Q: The target is a DUF7793 domain-containing protein from Nannocystis, or possibly one domain of it: MPFFYEEATTPQNRPLLRILARDEVTLADAEGLGARIEVGAPNHRWRILSIVEKGTEYSAGARKYFPSLQPKYGAIAVVVTSPIVRAAINMMMRLTGQAPNLRLFTTEAEGLAWLDELEI

The starting minibinder is: SDEEKIERVFEYFVEVAKEEPGFDPNNPESIVLLTESDFAEAAKKVAKKRPDEITEEFQKEIIKQAEEIDPNNAAKELRKLFKEIFQ

The two are predicted to dock like this:
Amino acid sequence: MPFFYEEATTPQNRPLLRILARDEVTLADAEGLGARIEVGAPNHRWRILSIVEKGTEYSAGARKYFPSLQPKYGAIAVVVTSPIVRAAINMMMRLTGQAPNLRLFTTEAEGLAWLDELEI
Amino acid sequence: SDEEKIERVFEYFVEVAKEEPGFDPNNPESIVLLTESDFAEAAKKVAKKRPDEITEEFQKEIIKQAEEIDPNNAAKELRKLFKEIFQ
Repeated sequence: MPFFYEEATTPQNRPLLRILARDEVTLADAEGLGARIEVGAPNHRWRILSIVEKGTEYSAGARKYFPSLQPKYGAIAVVVTSPIVRAAINMMMRLTGQAPNLRLFTTEAEGLAWLDELEI
Repeated sequence: SDEEKIERVFEYFVEVAKEEPGFDPNNPESIVLLTESDFAEAAKKVAKKRPDEITEEFQKEIIKQAEEIDPNNAAKELRKLFKEIFQ
């Protein structure tokens, strides 16, 4: 399975959905996340800490679907374990723009701290 | 200027990334889904389209920018990738 979910809390007891992403993420997997965070669903508008394991790939369907989830989460910290992928994404975001509720991190601890401080 | 060269190179990466089905280069939520294999394919295509611009000087400059963003390991991984692409 490409997604492993854990419901947790931040240090200030804010609800947090922790996701480990690995292998190939399909449209069905992305829709599974969508169902968890949809309006009326248990994790709607939660903070998300997403840990993306090196070698993770996304299907074309998943790539098309994920941006539709932006209004359904409160914020997402993406921990990218591949340094070159993280550097490439950061450089591309400098050219195209950034979203205030999405940020990349090197470590879970940094991502968690950011999510904990963020006002949603 | 050096800043203009770097910006132009990332514009080329964005141009190539547009060819991926489902990718939206103007949306950070789409950009965050880029992977190692996406980056490697984009870099190869940029190298073919802009051979005069993907020089050793250019590679050094991209590595320098990677160090500014992630000083620990990004430059090392980027050097490995360029070796694989341009071997």

What is the site like?

A: It is mostly helical and largely nonpolar. One target helix presents Ile84, Ile89, Met91, Met92, Met93 and Leu95, while Phe66, Pro67 and Leu102 extend the greasy surface. The target's Glu57, Arg63 and Arg86 supply charges. All structures and outcomes here are computed, and none has been tested in the laboratory.

Q: Each step is compared with the best design so far, the template. What does V32L do? Binder Val32, in helix 2, rests against target Val78, Met93 and Leu102.

A: It scores below the template. The variant has no reliable placement on the target, so a poor fit for the longer leucine is only a guess.

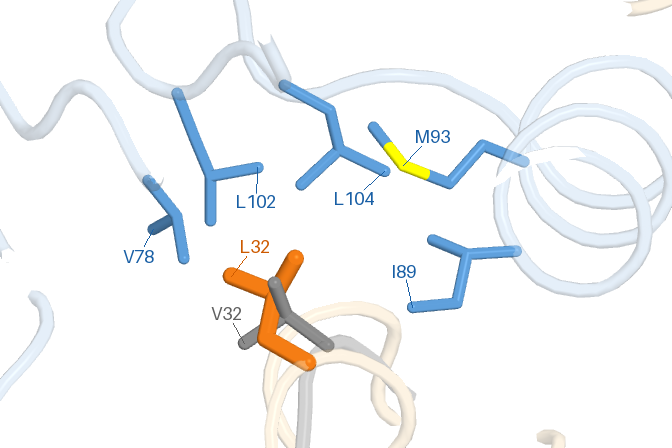
V32L is shown with target Val78, Met93 and Leu102, with the old side chain gray, the new one orange and target residues blue. Only one of the repeated predictions is pictured each time, with dashes for its possible hydrogen bonds; a bond that most other predictions lack is treated as absent in the text.

Q: Binder Glu7, in helix 1, lies against target Leu95. How does E7L fare?

A: It scores about level, and Glu7 stays. Leucine might seem a natural partner for Leu95, but the modelled complex is too uncertain to show whether they meet.

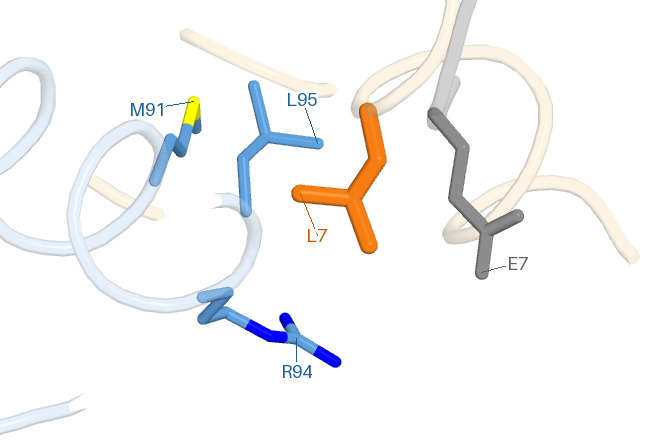
E7L is shown near target Met91, Arg94 and Leu95.

Q: What about V14I+Q65F? Binder Val14 grazes target Met92, and Gln65, in helix 4, grazes target Met91 and Arg94.

A: The pair scores much like the template and is not kept. Neither new side chain can be placed with confidence.

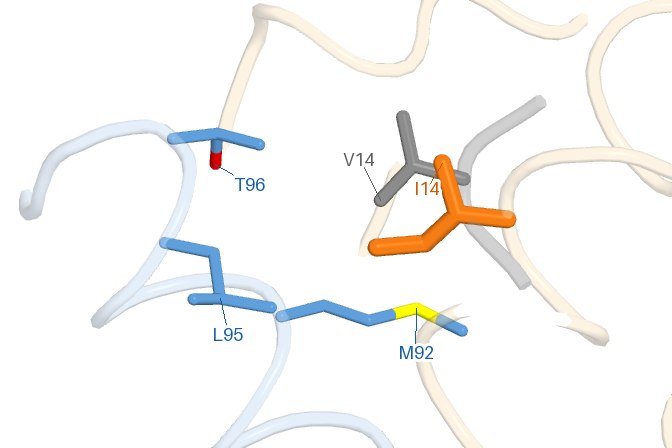
V14I appears beside target Met92, Leu95 and Thr96.

Q: V32I+L33F changes binder Val32 again, along with Leu33, which sits against target Tyr58, Arg63 and Phe66. What happens?

A: This scores below the template. Both side chains grow, so crowding is possible, but there is no dependable structure to confirm it.

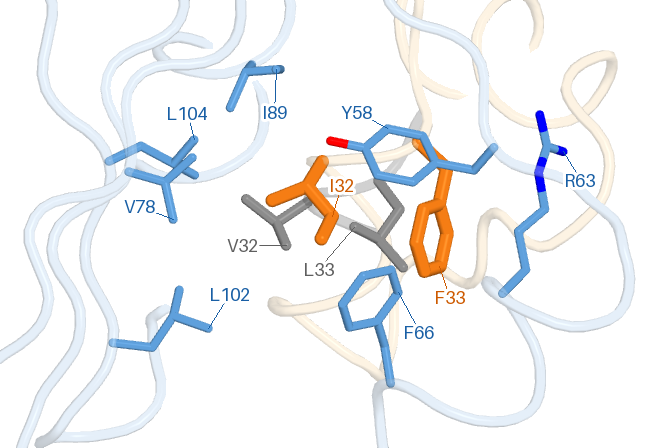
V32I+L33F is shown among target Tyr58, Arg63, Phe66, Val78 and Leu102.

Q: And F10A? Binder Phe10, in helix 1, leans on target Met91 and Leu95.

A: It scores far above the template and replaces it. Alanine still touches both residues, and binder Ile6, Phe13 and Ala17 now reach target Arg94, Ala88 and Met92, respectively. Some contacts go, including binder Thr35's hydrogen bond to target Glu57. The ring probably props helix 1 away from the target, whereas a methyl group lets it settle along its length.

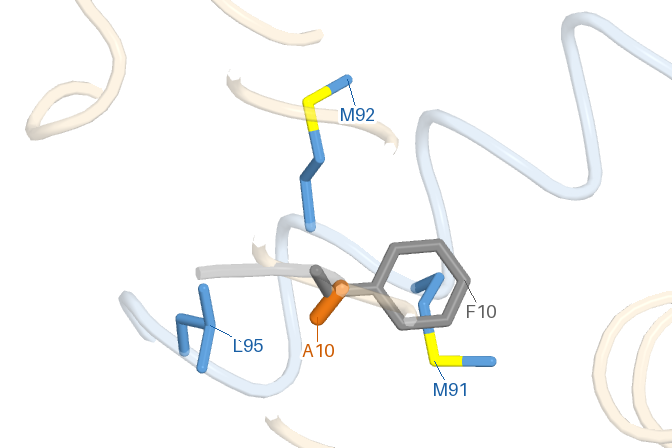
F10A is shown against target Met91, Met92 and Leu95.

Q: On that template, what does I6W+I31V do? Binder Ile6 touches target Arg94, and Ile31, in helix 2, nestles among target Ile89, Met92, Met93 and Thr96.

A: The variant scores below it. Tryptophan adds target Leu95, but valine no longer reaches Met93 or Thr96. An underfilled hydrophobic patch is a plausible cause, though the tryptophan could also contribute.

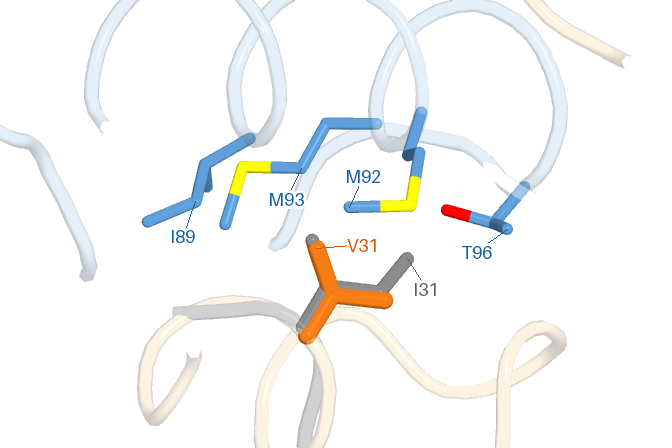
I31V appears with target Ile89, Met92, Met93 and Thr96.

Q: Binder Thr35, in a loop, contacts target Tyr58, and Ser37, in helix 3, hydrogen-bonds to target Glu57. How does T35R+S37T compare?

A: It scores far below. Arginine forms a salt bridge with Glu57 but leaves Tyr58, and Thr37 holds no lasting contact. Binder Glu29 also loses its hydrogen bond to target Tyr73. The new charge pair apparently cannot make up for the disturbed fit.

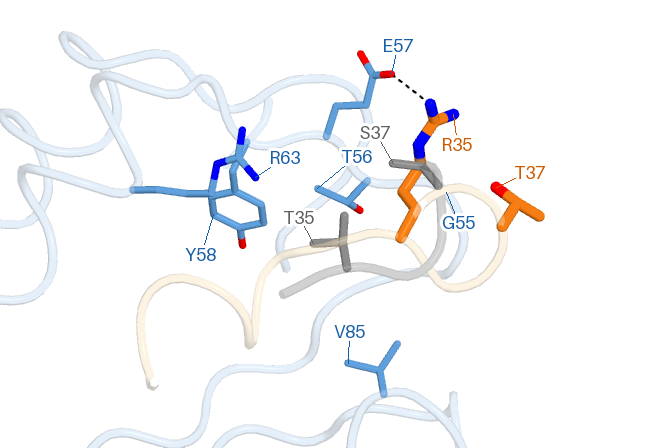
T35R+S37T is shown near target Thr56, Glu57 and Tyr58.

Q: What of E29L? Binder Glu29, in helix 2, touches target Pro67, Gln70, Tyr73 and Leu102, and makes that hydrogen bond.

A: The result is far below the template. Leucine keeps only Pro67 and Leu102, while binder Val32 parts from target Leu102 and binder Leu34 from target Ile89. This suggests that the whole segment sits less snugly in this variant.

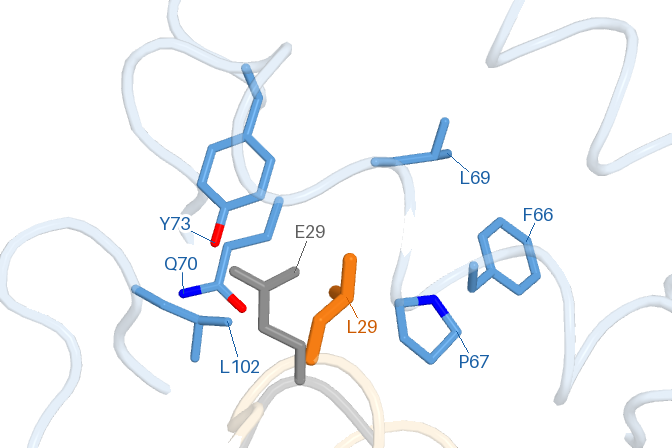
E29L is shown with target Pro67, Gln70, Tyr73 and Leu102.

Q: And L33A+D38A? Binder Leu33 lies on target Tyr58, Arg63 and Phe66, with a backbone hydrogen bond to Arg63. Binder Asp38, in helix 3, has no consistent partner in this template.

A: It scores far below, with no trustworthy placement. Removing leucine's hydrophobic bulk is a likely cost, but the two substitutions are not separated.

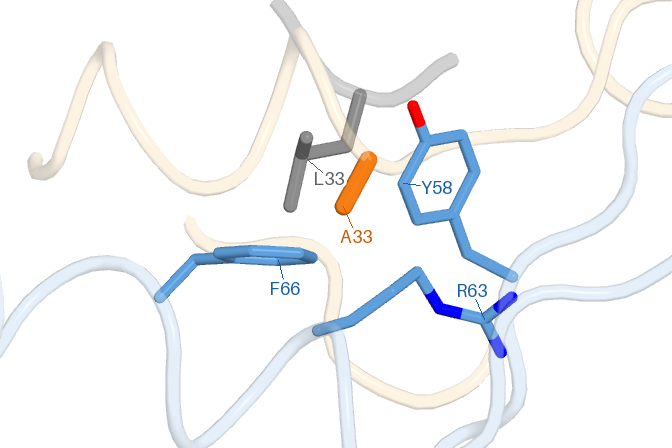
L33A appears beside target Tyr58, Arg63 and Phe66.

Q: How about E29L+N73G? Binder Glu29 has the contacts just described, and Asn73, in the loop before helix 5, touches target Pro83.

A: Together they score above the template, and both are carried forward. Leu29 now contacts target Phe66, Pro67, Gln70, Tyr73 and Leu102, while Gly73 only brushes Pro83. Since E29L alone scores far below, glycine makes the difference in that background, perhaps by freeing the loop so that leucine can seat itself. What N73G does alone is unknown.

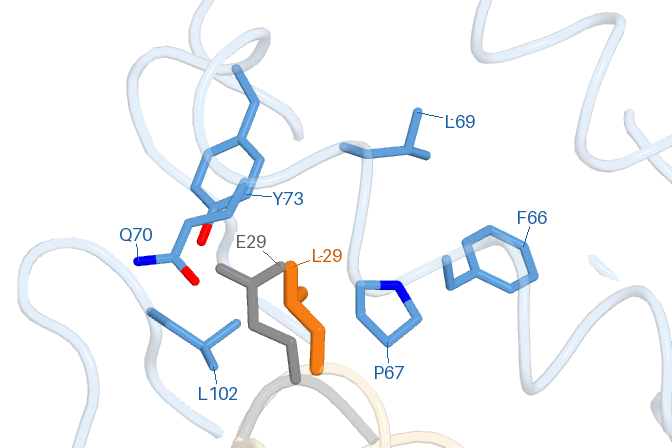
E29L is shown among target Phe66, Pro67, Gln70, Tyr73 and Leu102.

Q: What does A10L+E36D do? Binder Ala10 touches target Met91 and Leu95. Binder Glu36, in helix 3, touches target Ser82 and forms a salt bridge with target Lys54.

A: That scores far below the template. Leu10 adds target Met92, but binder Phe13 and Ala17 lose it, and the shorter aspartate loses Lys54. Bulk at position 10 may again be lifting helix 1, although the missing salt bridge could matter too.

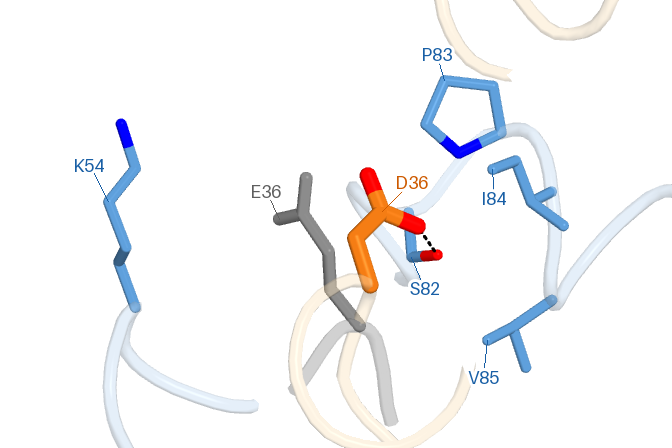
E36D is shown near target Lys54, Ser82 and Ile84.

Q: Binder Pro21, in the loop after helix 1, rests on target Ala60. Where does P21K land?

A: Far below the template. The prediction is too uncertain to give contacts. Losing proline's stiffness may unsettle this version of the loop.

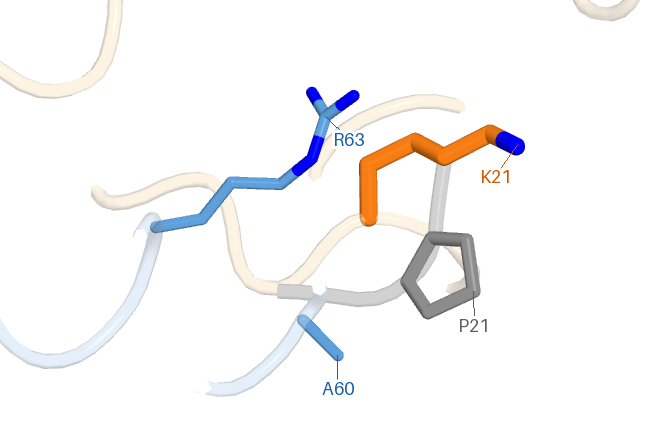
P21K appears with target Ala60 and Arg63.

Q: And E7K+P21K, which also changes binder Glu7, now only skimming target Leu95?

A: It too scores far below. Lys7 still skims Leu95, and Lys21 finds no stable partner. Target Arg63 loses its packing with binder Glu20 and its backbone hydrogen bond with binder Leu33, so the disturbance seems to spread beyond the loop.

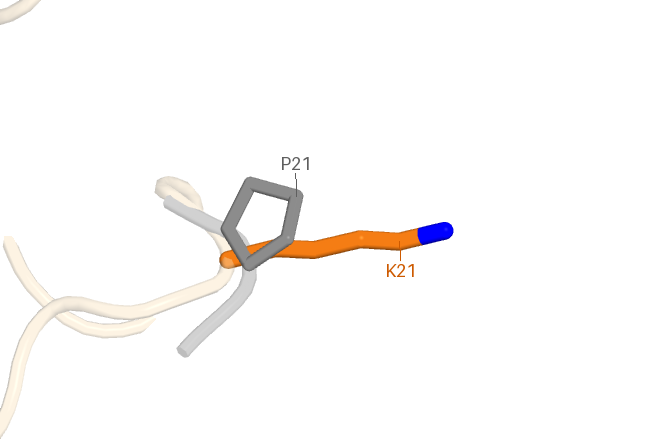
P21K is shown with the old binder laid onto the new pose, and no target residue is near enough to draw.

Q: What about P21V+V32F? Binder Pro21 touches target Ala60, and Val32 here touches only target Leu102.

A: This pair scores far below the template. Phenylalanine spreads over target Val78, Ile89, Met93 and Leu102 through Leu104. Val21 meets target Arg63, which loses its salt bridge with binder Glu20. Either the altered loop or an oversized ring could be responsible, so broader contact is no guarantee of a higher score.

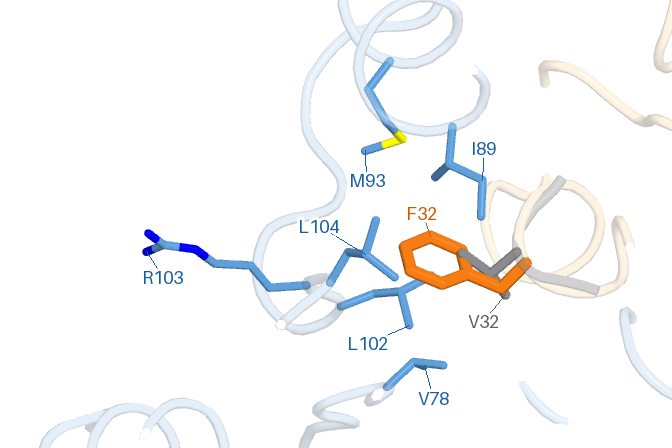
V32F is shown among target Val78, Ile89, Met93, Leu102 and Leu104.

Q: Binder Ala66, in helix 4, just reaches target Ala87. How does A66V do?

A: It scores far below. Valine only brushes target Ala87 and Met91, yet binder Glu20, Pro28 and Leu29 lose their packing with target Arg63, Ala99 and Gln70, respectively. The branched side chain may shift the binder's helices, though the local contacts explain little.

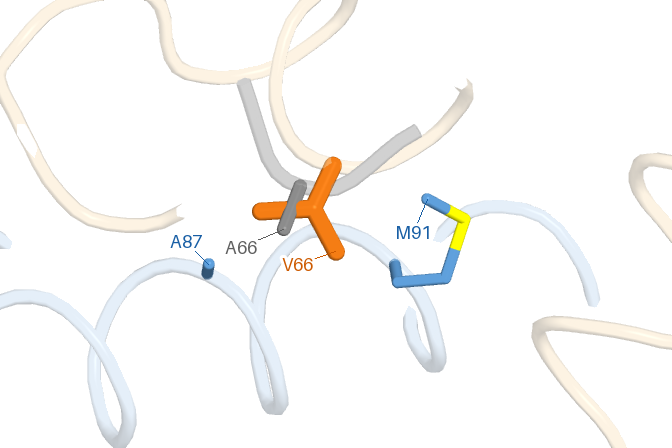
A66V appears beside target Ala87 and Met91.

Q: What happens with E20I+P21K? Binder Glu20 lies against target Arg63 and forms a salt bridge with it, while Pro21 touches target Ala60.

A: It scores above the template and takes its place. Ile20 packs against Arg63 without the salt bridge, and Lys21 lightly touches Ala60 and Arg63. Binder Ile6 regains target Arg94, and binder Ser37 regains its hydrogen bond to target Glu57. Given how P21K fares alone, E20I makes the difference here. Isoleucine may steady the loop against the nonpolar stem of the arginine, but nothing shows that lysine itself helps.

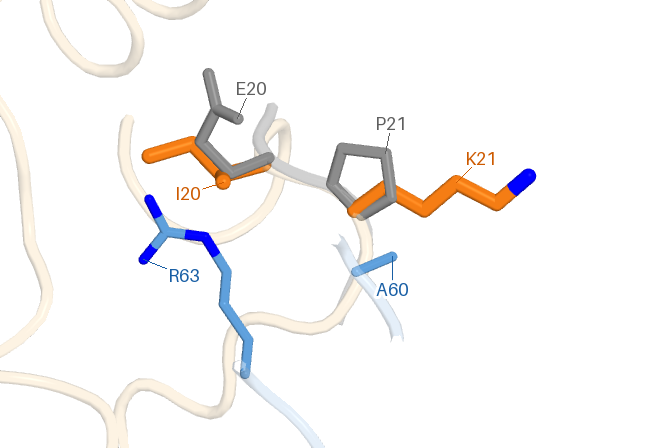
E20I+P21K is shown with target Ala60 and Arg63.

Q: And E11P+L33P? Binder Glu11, in helix 1, touches target Leu95, and Leu33 still sits on target Tyr58, Arg63 and Phe66.

A: The prolines score below the template. Pro33 keeps those partners and the backbone hydrogen bond, but Pro11 leaves Leu95. Binder Ala10 and Val14 also lose target Met91 and Met92, respectively. That points toward proline distorting helix 1, although neither substitution is tested alone.

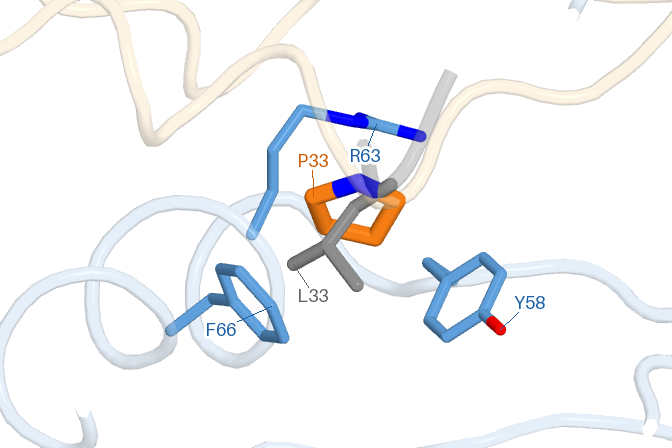
L33P is shown against target Tyr58, Arg63 and Phe66.

Q: Binder Asp38 now forms a salt bridge with target Arg63. What does D38E change?

A: It scores about the same, so aspartate stays. Glutamate keeps the bridge but comes close to the negative charge of target Glu57, which may offset any benefit of its longer reach.

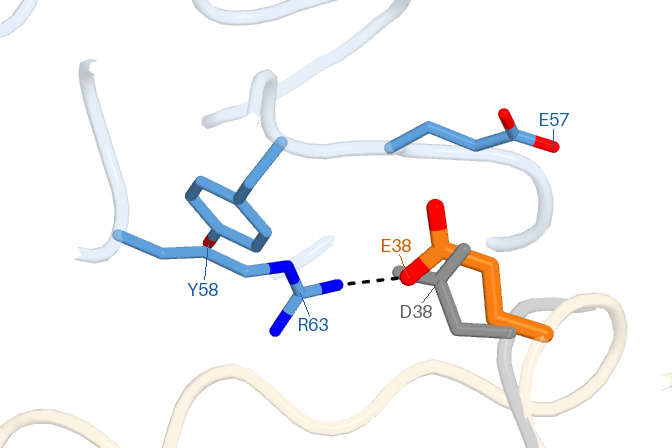
D38E appears near target Glu57, Tyr58 and Arg63.

Q: How does I20V+I31L compare? Binder Ile20 contacts target Arg63, and Ile31 contacts target Ile89, Met92, Met93 and Thr96.

A: It scores below the template. Valine keeps Arg63, while leucine loses Ile89 and Thr96. As with I31V, isoleucine's shape seems to fill this patch better, though each replacement comes with another substitution.

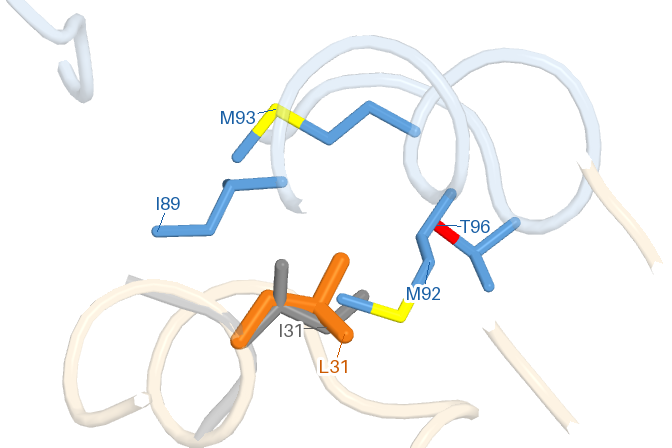
I31L is shown among target Ile89, Met92, Met93 and Thr96.

Q: Where does that leave the template?

A: The best design overall carries F10A+E20I+P21K+E29L+N73G. It scores far above the start and has a confidently predicted interface. Its sequence is: SDEEKIERVAEYFVEVAKEIKGFDPNNPLSIVLLTESDFAEAAKKVAKKRPDEITEEFQKEIIKQAEEIDPNGAAKELRKLFKEIFQ

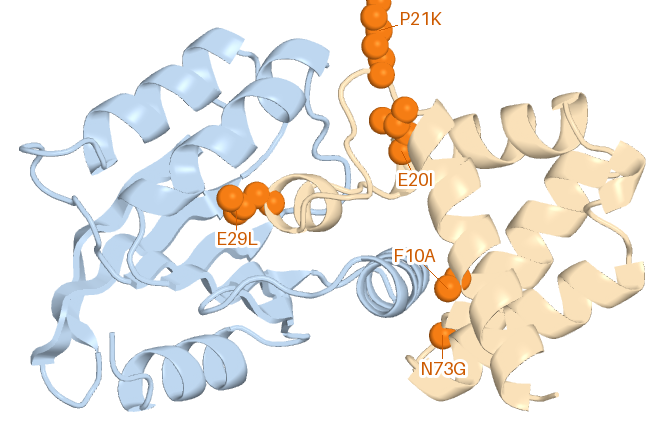
The whole complex is shown with the target pale blue, the binder pale orange and side chains that differ from the start as orange spheres.

Q: What does this target want from a binder?

A: The predictions favor closely fitted hydrophobic side chains. Helix 1 does best with a small residue at position 10, facing target Met91 and Leu95. In helix 2, Ile31 fills the patch around target Met92 and Met93, Val32 meets target Leu102, and Leu33 covers target Tyr58, Arg63 and Phe66. Binder Phe39 and Leu78 cover target Ile84.

The modelled polar links join binder Glu36 to target Ser82, Ser37 to target Glu57, an acid at 38 to target Arg63, and Asp70 to target Arg86. Some binder choices are favored in pairs: Leu29 with Gly73, and Lys21 with Ile20.

The predictions argue against E29L or P21K alone, and against extra bulk at binder positions 10, 32 and 66. More tentatively, since the evidence comes from paired substitutions, they disfavor reshaping Ile31, trimming Leu33, altering Thr35 through Ser37, or putting proline in helix 1.